Mutational analysis of a nanobody designed against WDR55

The starting design is a 123-residue nanobody (VHH) with no reliably predicted position on its target, Arabidopsis thaliana WD repeat-containing protein 55 (WDR55). All structures and outcomes here are computed from modelled interfaces, not measured.

Target sequence: MEIDLGANAFGIDFHPSTNLVAAGLIDGHLHLYRYDSDSSLVRERKVRAHKESCRAVRFIDDGQRIVTASADCSILATDVETGAQVAHLENAHEDAVNTLINVTETTIASGDDKGCVKIWDTRQRSCSHEFNAHEDYISGMTFASDSMKLVVTSGDGTLSVCNLRTSKVQSQSEFSEDELLSVVIMKNGRKVICGTQNGTLLLYSWGFFKDCSDRFVDLAPNSVDALLKLDEDRLITGCDNGIISLVGILPNRIIQPIGSHDYPIEDLALSHDKKFLGSTAHDSMLKLWNLEEILEGSNVNSGNASGAAEDSDSDNDGMDLDNDPSKSSKGSKRKTKSKANTLNATNNFFADL

Starting design: DVQLVESGGGLVQPGGSLRLSCAASGFTFSRYYVGWFRQAPGKEREFIGAISYSGGRTYYAVSEKGRFTISRDNSKNTLYLQMNSLRPEDTAVYYCAAQRRYFLGYPYEYDYWGQGTLVTVSS

Backbone model:
């Protein structure tokens, strides 16, 4: 299901318990949409949150509030039920604020265009920590609650680890020779995965952040602007070619396409029940993808479990052509020359776009 | 010092074509999204379109679809705008601009700007 937002969106977040999704727009507006499983996506509220682009959005306080951050250097909290402004930190940063994440129940982290990271207490509305490890824009952040450490990526090509218990930058990587654009923690906290401008995923081992331990280079040479953890073995990539893919980590492989936009992916999020993937891009579109239906096909794999069946034929693999859920109908005599499936599924899926 | 220098402007007849160039220096061009804006007399600066780091994706304002083509050559640090089927209302000063993050359409999102090149479309 999808809706035209009327302007490009940057940030997206799902309500933690209800069927609401929030989007932050380039014109400074905050939109709230209500959705259901029957492809209904309806704008419930429109708020003029900021005078400049609304670059990040996060639900806080069990979804009672939405925090937004903007190129105008401010952070705003909005009441979800009324749309009223609850708090306004007019000079939260000295530079445009482009990232937000939830840290704890009462804290959020924000990052700006010049590499400053701040931790905010949402009850006191005050900055509790400030980290200045980076020389360029903050691109992504993710939090390891077990150790109270914030992992930060930057356009300066480095990853940093900020320890919230000690208020110090504990580690910083060497220059990776490319911009780091996105980050997730996977493998039960053992791996940190970064998306880069050239399309490579860099895999860092937890605690050994000087240089990456592995690289996944089989993605197309398009920046990986968004990463979203699906589970400990799989993530979802959003790239500047508009393609959204399911990707396996260790073993590293492209599993299947999920969807696309005609323009670069800006942000990805999962609904509270993990049934929907939300995506925003530079096409003014908010799209919700039904992951249950999409991933049902990917769980059918004749190579994994004895009962699994694939509906589609993977001809490049040369091994098991048992690609149909209805195995008797997958006599691939009809599909013998479909070269659209000779490459990885992502490329063939989006060839017509 | 960062510089963006537009060239290729001038007088052209209605229905004609023109190719603008923007030469970049003083920064790592291949790490920037680059785009074109224009400003007609008495009007606000208008977004034309932008192109991704690698040149793999281009983005155009809805009003400009089909007539204008943006391209880049990272080996020459140059951005191009091919304009076809020009009309008198395309008369404006054309600016190239660069930004590290691809926030399209809003001039305040761009870090670096050229000085502009005048395009006049008239018989």
């Amino acid at each position: 299901m999808e809706i035209d937002l009327g302007a490009n969106a940057f940030g997206i977040d799902f309500h933690p318990s209800t069927n609401l999704v929030a989007a932050g727009l380039i014109d400074g507006h905050l939109h709230l949409y209500r959705y259901d499983s029957d492809s209904s996506l309806v704008r419930e509220r429109k708020v003029r949150a900021h005078k400049e682009s609304c670059r990040a959005v996060r639900f806080i306080d069990d979804g009672q509030r939405i925090v937004t951050a903007s190129a105008d250097c401010s952070i705003l909290a909005t009441d979800v039920e009324t749309g009223a402004q609850v708090a306004h930190l007019e000079n939260a940063h000295e530079d445009a604020v482009n990232t937000l994440i939830n840290v704890t129940e009462t804290t959020i982290a924000s990052g700006d265009d010049k590499g400053c990271v701040k931790i905010w207490d949402t009850r006191q509305r005050s900055c509790s920590h400030e980290f200045n490890a980076h020389e360029d824009y903050i691109s992504g952040m993710t939090f390891a609650s077990d150790s109270m450490k914030l992992v930060v990526t930057s356009g300066d090509g480095t990853l940093s680890v900020c320890n919230l218990r000690t208020s110090k930058v504990q580690s910083q990587s060497e220059f990776s020779e490319d911009e780091l654009l996105s980050v997730v923690i996977m493998k039960n906290g053992r791996k940190v995965i970064c998306g880069t401008q050239n399309g490579t995923l860099l895999l860092y081992s937890w605690g050994f952040f000087k240089d990456c331990s592995d690289r996944f280079v089989d993605l197309a040479p398009n920046s990986v602007d968004a990463l979203l953890k699906l589970d400990e073995d799989r993530l979802i990539t959003g790239c500047d070619n508009g393609i959204i893919s399911l990707v396996g980590i260790l073993p590293n492989r492209i599993i299947q396409p999920i969807g696309s936009h005609d323009y670069p992916i800006e942000d990805l999020a999962l609904s509270h029940d993990k049934k929907f993937l939300g995506s925003t891009a530079h096409d003014s579109m908010l799209k919700l993808w039904n992951l249950e239906e999409i991933l049902e096909g990917s769980n059918v794999n004749s190579g994994n479990a004895s009962g699994a069946a694939e509906d589609s034929d993977s001809d490049n693999d040369g091994m098991d052509l048992d690609n149909d859920p209805s195995k008797s109908s997958k006599g691939s005599k009809r599909k013998t020359k479909s070269k659209a499936n000779t490459l990885n599924a992502t490329n063939n899926f989006f060839a017509d776009l | 010092d960062v510089q963006l220098v537009e060239s290729g402007g001038g007088l052209v007849q209605p229905g004609g074509s023109l190719r603008l160039s923007c030469a970049a220096s003083g920064f790592t061009f291949s790490r920037y999204y680059v785009g074109w804006f224009r400003q007609a007399p008495g009007k606000e600066r208008e977004f034309i379109g932008a192109i991704s780091y690698s040149g793999g994706r281009t983005y155009y304002a809805v009003s400009e679809k089909g007539r204008f083509t943006i391209s880049r050559d990272n080996s020459k640090n140059t951005l191009y705008l091919q304009m076809n089927s020009l009309r008198p209302e395309d008369t404006a000063v054309y600016y190239c601009a660069a930004q590290r993050r691809y926030f399209l359409g809003y001039p305040y999102e761009y870090d670096y700007w050229g000085q502009g090149t005048l395009v006049t479309v008239s018989s």

Numbering is sequential along each chain, without an antibody scheme. Residues belong to the binder unless assigned to the target. Each trial mutates the best design so far, the incumbent.

1. The R100K, L104S, P107T variant is predicted to perform as poorly as the starting design. These CDR3 mutations exchange one positive side chain for another, replace a hydrophobic one with a small polar one, and remove a proline's backbone constraint. Neither design docks convincingly, so contacts cannot be compared. The starting design stays.

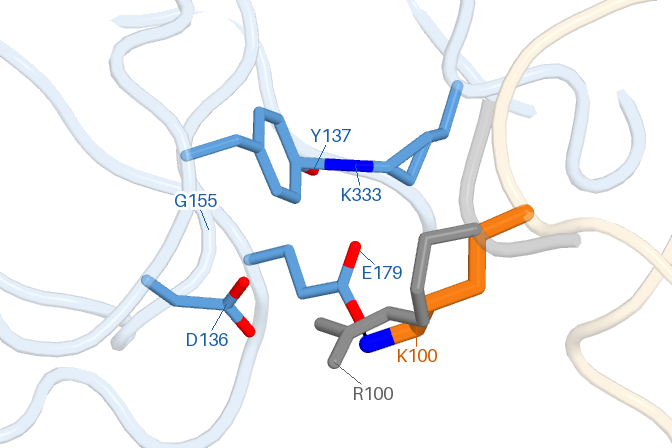
R100K with target Asp136, Tyr137 and Glu179, showing the old side chain in gray, the new in orange and target residues in blue. Each close-up shows one of several predicted models, with close polar atoms joined by dashes; the text goes by what most predictions agree on, which may be fewer bonds.

2. For G35S, S54T and L104I, the computation gives tighter binding. A credible pose emerges, with Ile104 in CDR3 lying against target Tyr263, a natural pairing of branched hydrocarbon and aromatic ring. Ser35 in CDR1 and Thr54 in CDR2 make no persistent target contact but could shape their loops, so the credit cannot be divided. All three mutations are carried forward.

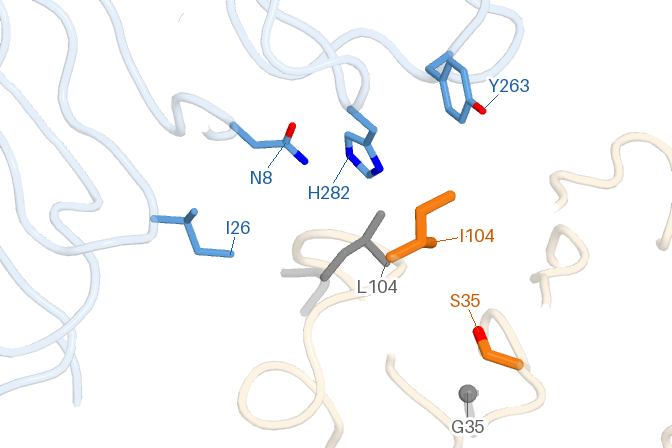
L104I and G35S with target Asn8, Ile26, Tyr263 and His282.

3. The predicted binding outlook for Y33H is negative. Tyr33 in CDR1 hydrogen-bonds to target Asp240, whereas with histidine the nanobody has no dependable placement. The smaller, more polar ring may lack the reach or packing surface this site needs. Tyr33 is retained.

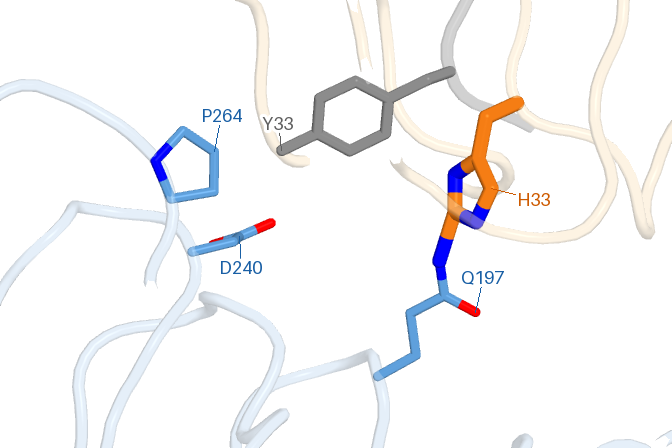
Y33H with target Gln197, Asp240 and Pro264.

4. In the modelled complex, the Y53R, R57S variant binds far more favorably than the incumbent. In CDR2, Arg53 keeps the tyrosine's packing against target Gln197 and adds a hydrogen bond to target Ser223. Ser57 still rests on target Asn241 and gains a hydrogen bond to target Asn222. The nanobody shifts, settling Tyr33 against target Asp240 and Pro264 and letting Thr54 hydrogen-bond to the backbone of target Pro221. This arrangement of long and short hydrogen-bonding side chains appears to suit the target's polar loops. Both mutations are kept.

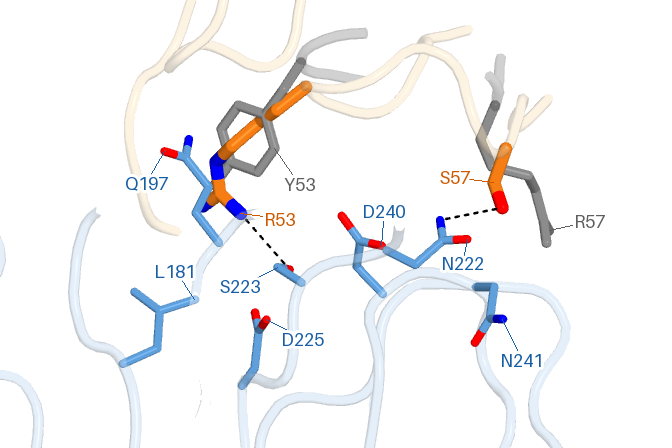
Y53R and R57S with target Gln197, Asn222, Ser223 and Asn241.

5. Once G55Y and Y108S are made, the predicted interaction is undermined. Tyr55 in CDR2 reaches target Pro221, where glycine had no lasting contact, but Ser108 in CDR3 gives up the tyrosine's packing against target Ile26. Losing either glycine's flexibility or the ring at 108 could be responsible. Neither mutation is adopted.

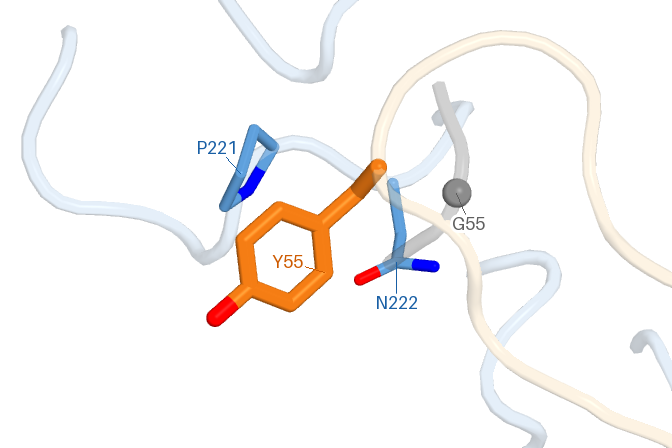
G55Y with target Pro221 and Asn222.

6. The R31K, Y108E variant is predicted to perform about on par with the incumbent, which stays. Arg31 in CDR1 lies against target Glu179 and Gln197, with a backbone hydrogen bond to the latter. In an altered pose, the Lys31 backbone bonds to target Thr336, while its charge sits unfavorably near target Arg334. Glu108 loses target Ile26, and Tyr33 trades target Pro264 for Thr336 and Lys337. Gains and losses may roughly cancel.

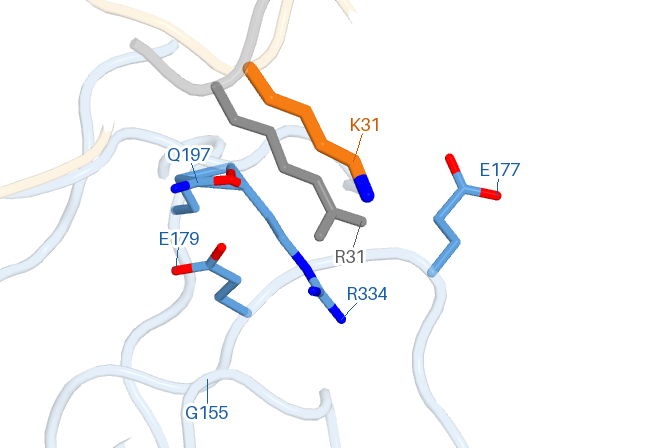
R31K with target Glu179, Gln197 and Arg334.

7. For R31K, Y106W and Y108S, computed binding is far weaker. In the incumbent's CDR3, Tyr106 contacts target Asn8 and joins Tyr108 on target Ile26, but the variant cannot be placed reliably. Since R31K was tolerated in trial 6, enlarging one ring while removing the other is a plausible, though unisolated, cause. The variant is discarded.

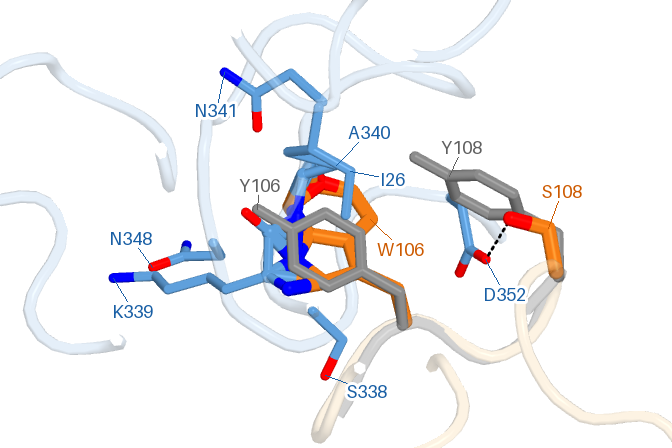
Y106W and Y108S, with the old binder laid onto the new pose, alongside target Ile26, Lys339 and Asn348.

8. The predicted outlook for R101Y with Y108S is strongly negative. Arg101 in CDR3 forms a salt bridge with target Asp113 and leans on target Tyr137. As the pose changes, Tyr101 keeps the latter contact and meets target Lys333 and Arg334, but a neutral ring cannot replace the charge pair. That loss probably matters, although Ser108 also leaves target Ile26. The incumbent stands.

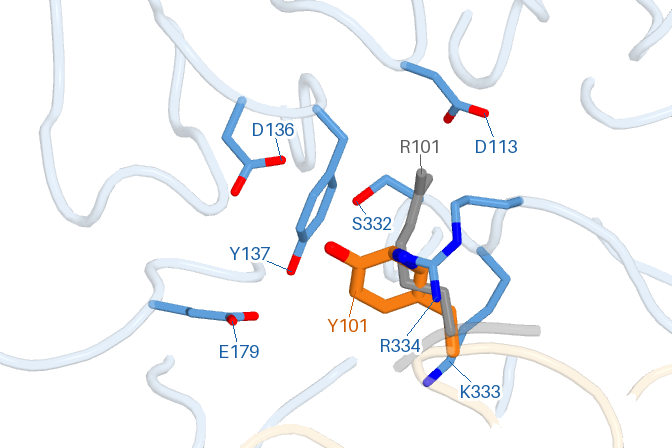
R101Y with target Asp113, Tyr137, Lys333 and Arg334.

9. In the modelled complex, the Q99Y, Y108S variant binds far less favorably. Gln99 in CDR3 has no regular target partner, and Tyr99 only grazes target His282. Ser108 again loses target Ile26. The nanobody moves, taking Tyr33 off target Pro264 and bringing Arg101 near the like charge of target Arg55. Added bulk at 99 may distort the loop, but its effect is inseparable from that of Y108S. Both are dropped.

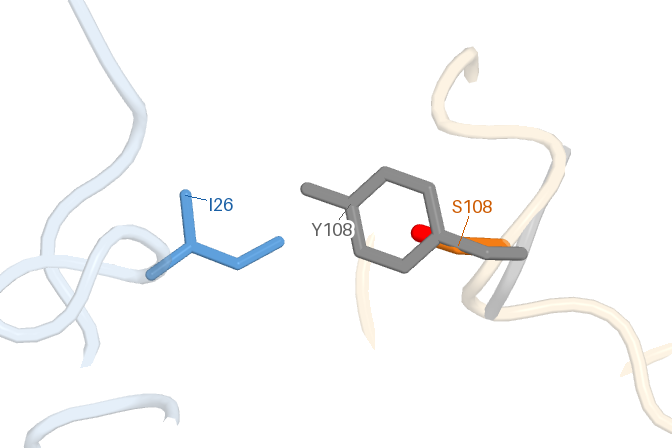
Y108S with target Ile26.

10. Once Y33W, G56D and E109Y are made, the predicted interaction is slightly strengthened. Trp33 loses the tyrosine's hydrogen bond but still covers target Asp240 and Pro264. Asp56 in CDR2 rests against target Pro221, which glycine merely brushed, and Tyr109 in CDR3 replaces a carboxylate beside hydrophobic target Ile26. Better-matched surfaces may narrowly outweigh the losses, which include the bond from Arg53 to target Ser223. All three mutations enter the incumbent.

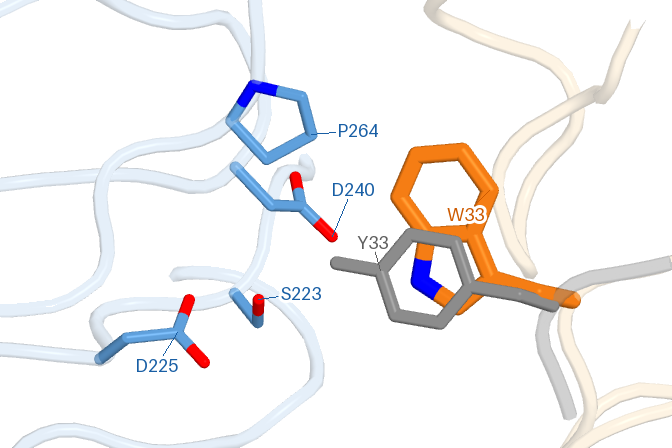
Y33W with target Asp240 and Pro264.

11. The Y106M variant is predicted to perform much like the incumbent. Methionine takes over the tyrosine's contact with target Ile26, suggesting that a flexible hydrophobic chain can serve here. A new salt bridge between Arg31 and target Glu179 brings no evident net benefit. Tyr106 stays.

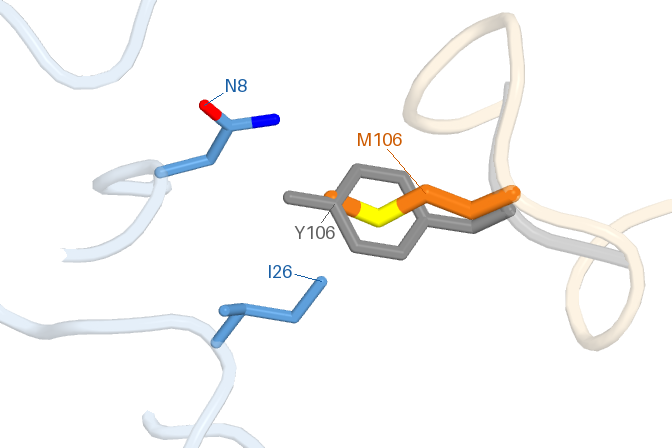
Y106M with target Asn8 and Ile26.

12. For R31K, V62D and Y109F, computed binding is essentially unaltered. Arg31 now only skims target Glu177 and Gln197, whereas Lys31 forms a salt bridge with target Asp178. Phe109 keeps target Ile26 and adds target Phe10, while framework position 62 makes no sustained contact as either residue. The added contacts do not explain the flat result, and the incumbent remains.

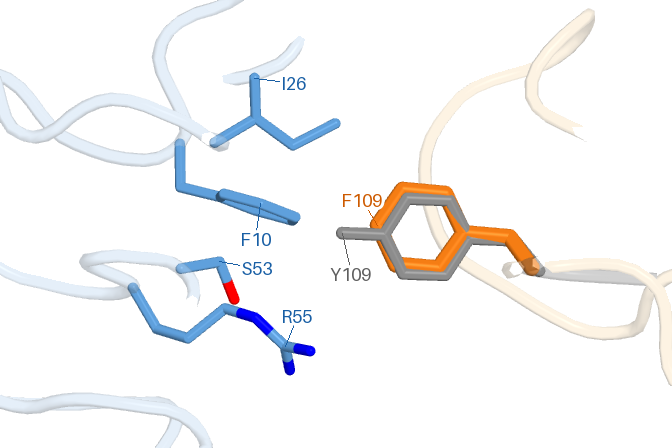
Y109F with target Phe10 and Ile26.

13. The predicted outlook for Y109F alone is slightly negative. In a shifted pose, the ring, now lacking its hydroxyl, leaves target Ile26 for Leu343 and Asn344 near the target's C-terminus. Arg100 comes off target Tyr137, and Tyr102 loses target Phe10 and its hydrogen bond to target Arg55. These CDR3 losses may explain the small decline. Tyr109 is retained.

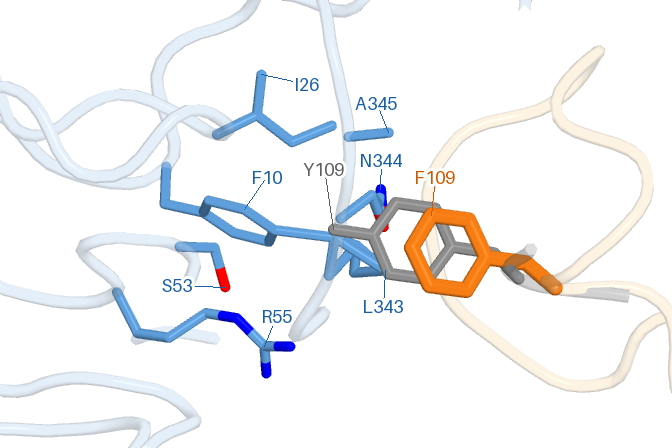
Y109F with target Ile26, Leu343 and Asn344.

14. In the modelled complex, the R31K, V62D variant binds about as favorably as the incumbent. Lys31 again pairs with target Asp178, and Asp62 finds no partner. The pose moves, bringing framework residues against target Ala351 and Leu353, while Arg100 loses target Tyr137 and Tyr102 its bond to target Arg55. The exchange appears even, and neither mutation is kept.

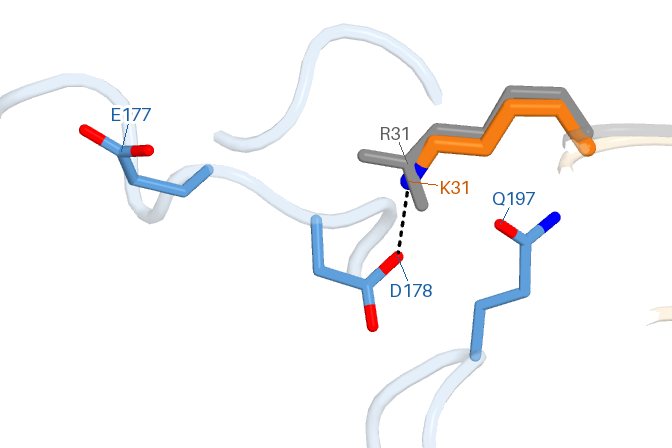
R31K with target Glu177, Asp178 and Gln197.

The best design overall comes from trial 10 and carries Y33W, G35S, Y53R, S54T, G56D, R57S, L104I and E109Y. Its interface is modelled with confidence, and its predicted binding is far better than that of the starting design.

Final design: DVQLVESGGGLVQPGGSLRLSCAASGFTFSRYWVSWFRQAPGKEREFIGAISRTGDSTYYAVSEKGRFTISRDNSKNTLYLQMNSLRPEDTAVYYCAAQRRYFIGYPYYYDYWGQGTLVTVSS

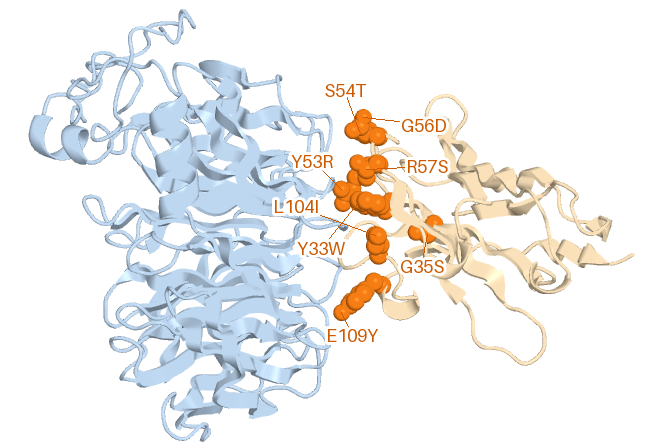
The final complex, with the target in pale blue, the binder in pale orange and side chains that differ from the start as orange spheres.

The predictions favor a CDR3 that combines positive charge with hydrophobic bulk. Arg100 pairs with target Asp136 and Glu179, Arg101 pairs with target Asp113, and both lie against target Tyr137. Tyr102 hydrogen-bonds to target Arg55 and Asp113, while Phe103 and Ile104 together cover target Phe10, Ile26, Tyr263, Pro264 and His282. Target Ile26 also suits tyrosine or methionine at 106 and tyrosine at 109.

Around target Asp240 and Pro264, the models favor a large aromatic residue at 33, supported by Tyr59 and by a salt bridge from Arg53 to that aspartate. Short polar side chains at 54, 56 and 57 fit target Pro221 and Asn222.

The predictions disfavor histidine at 33 and, mildly, Y109F alone. Tyrosine at 55, 99 or 101 and tryptophan at 106 warrant caution, though each appears only alongside Y108S. Every variant with Ser108 fares worse, yet one with Glu108 loses the same contact and holds level, so Tyr108 is a prudent choice without being a demonstrated requirement.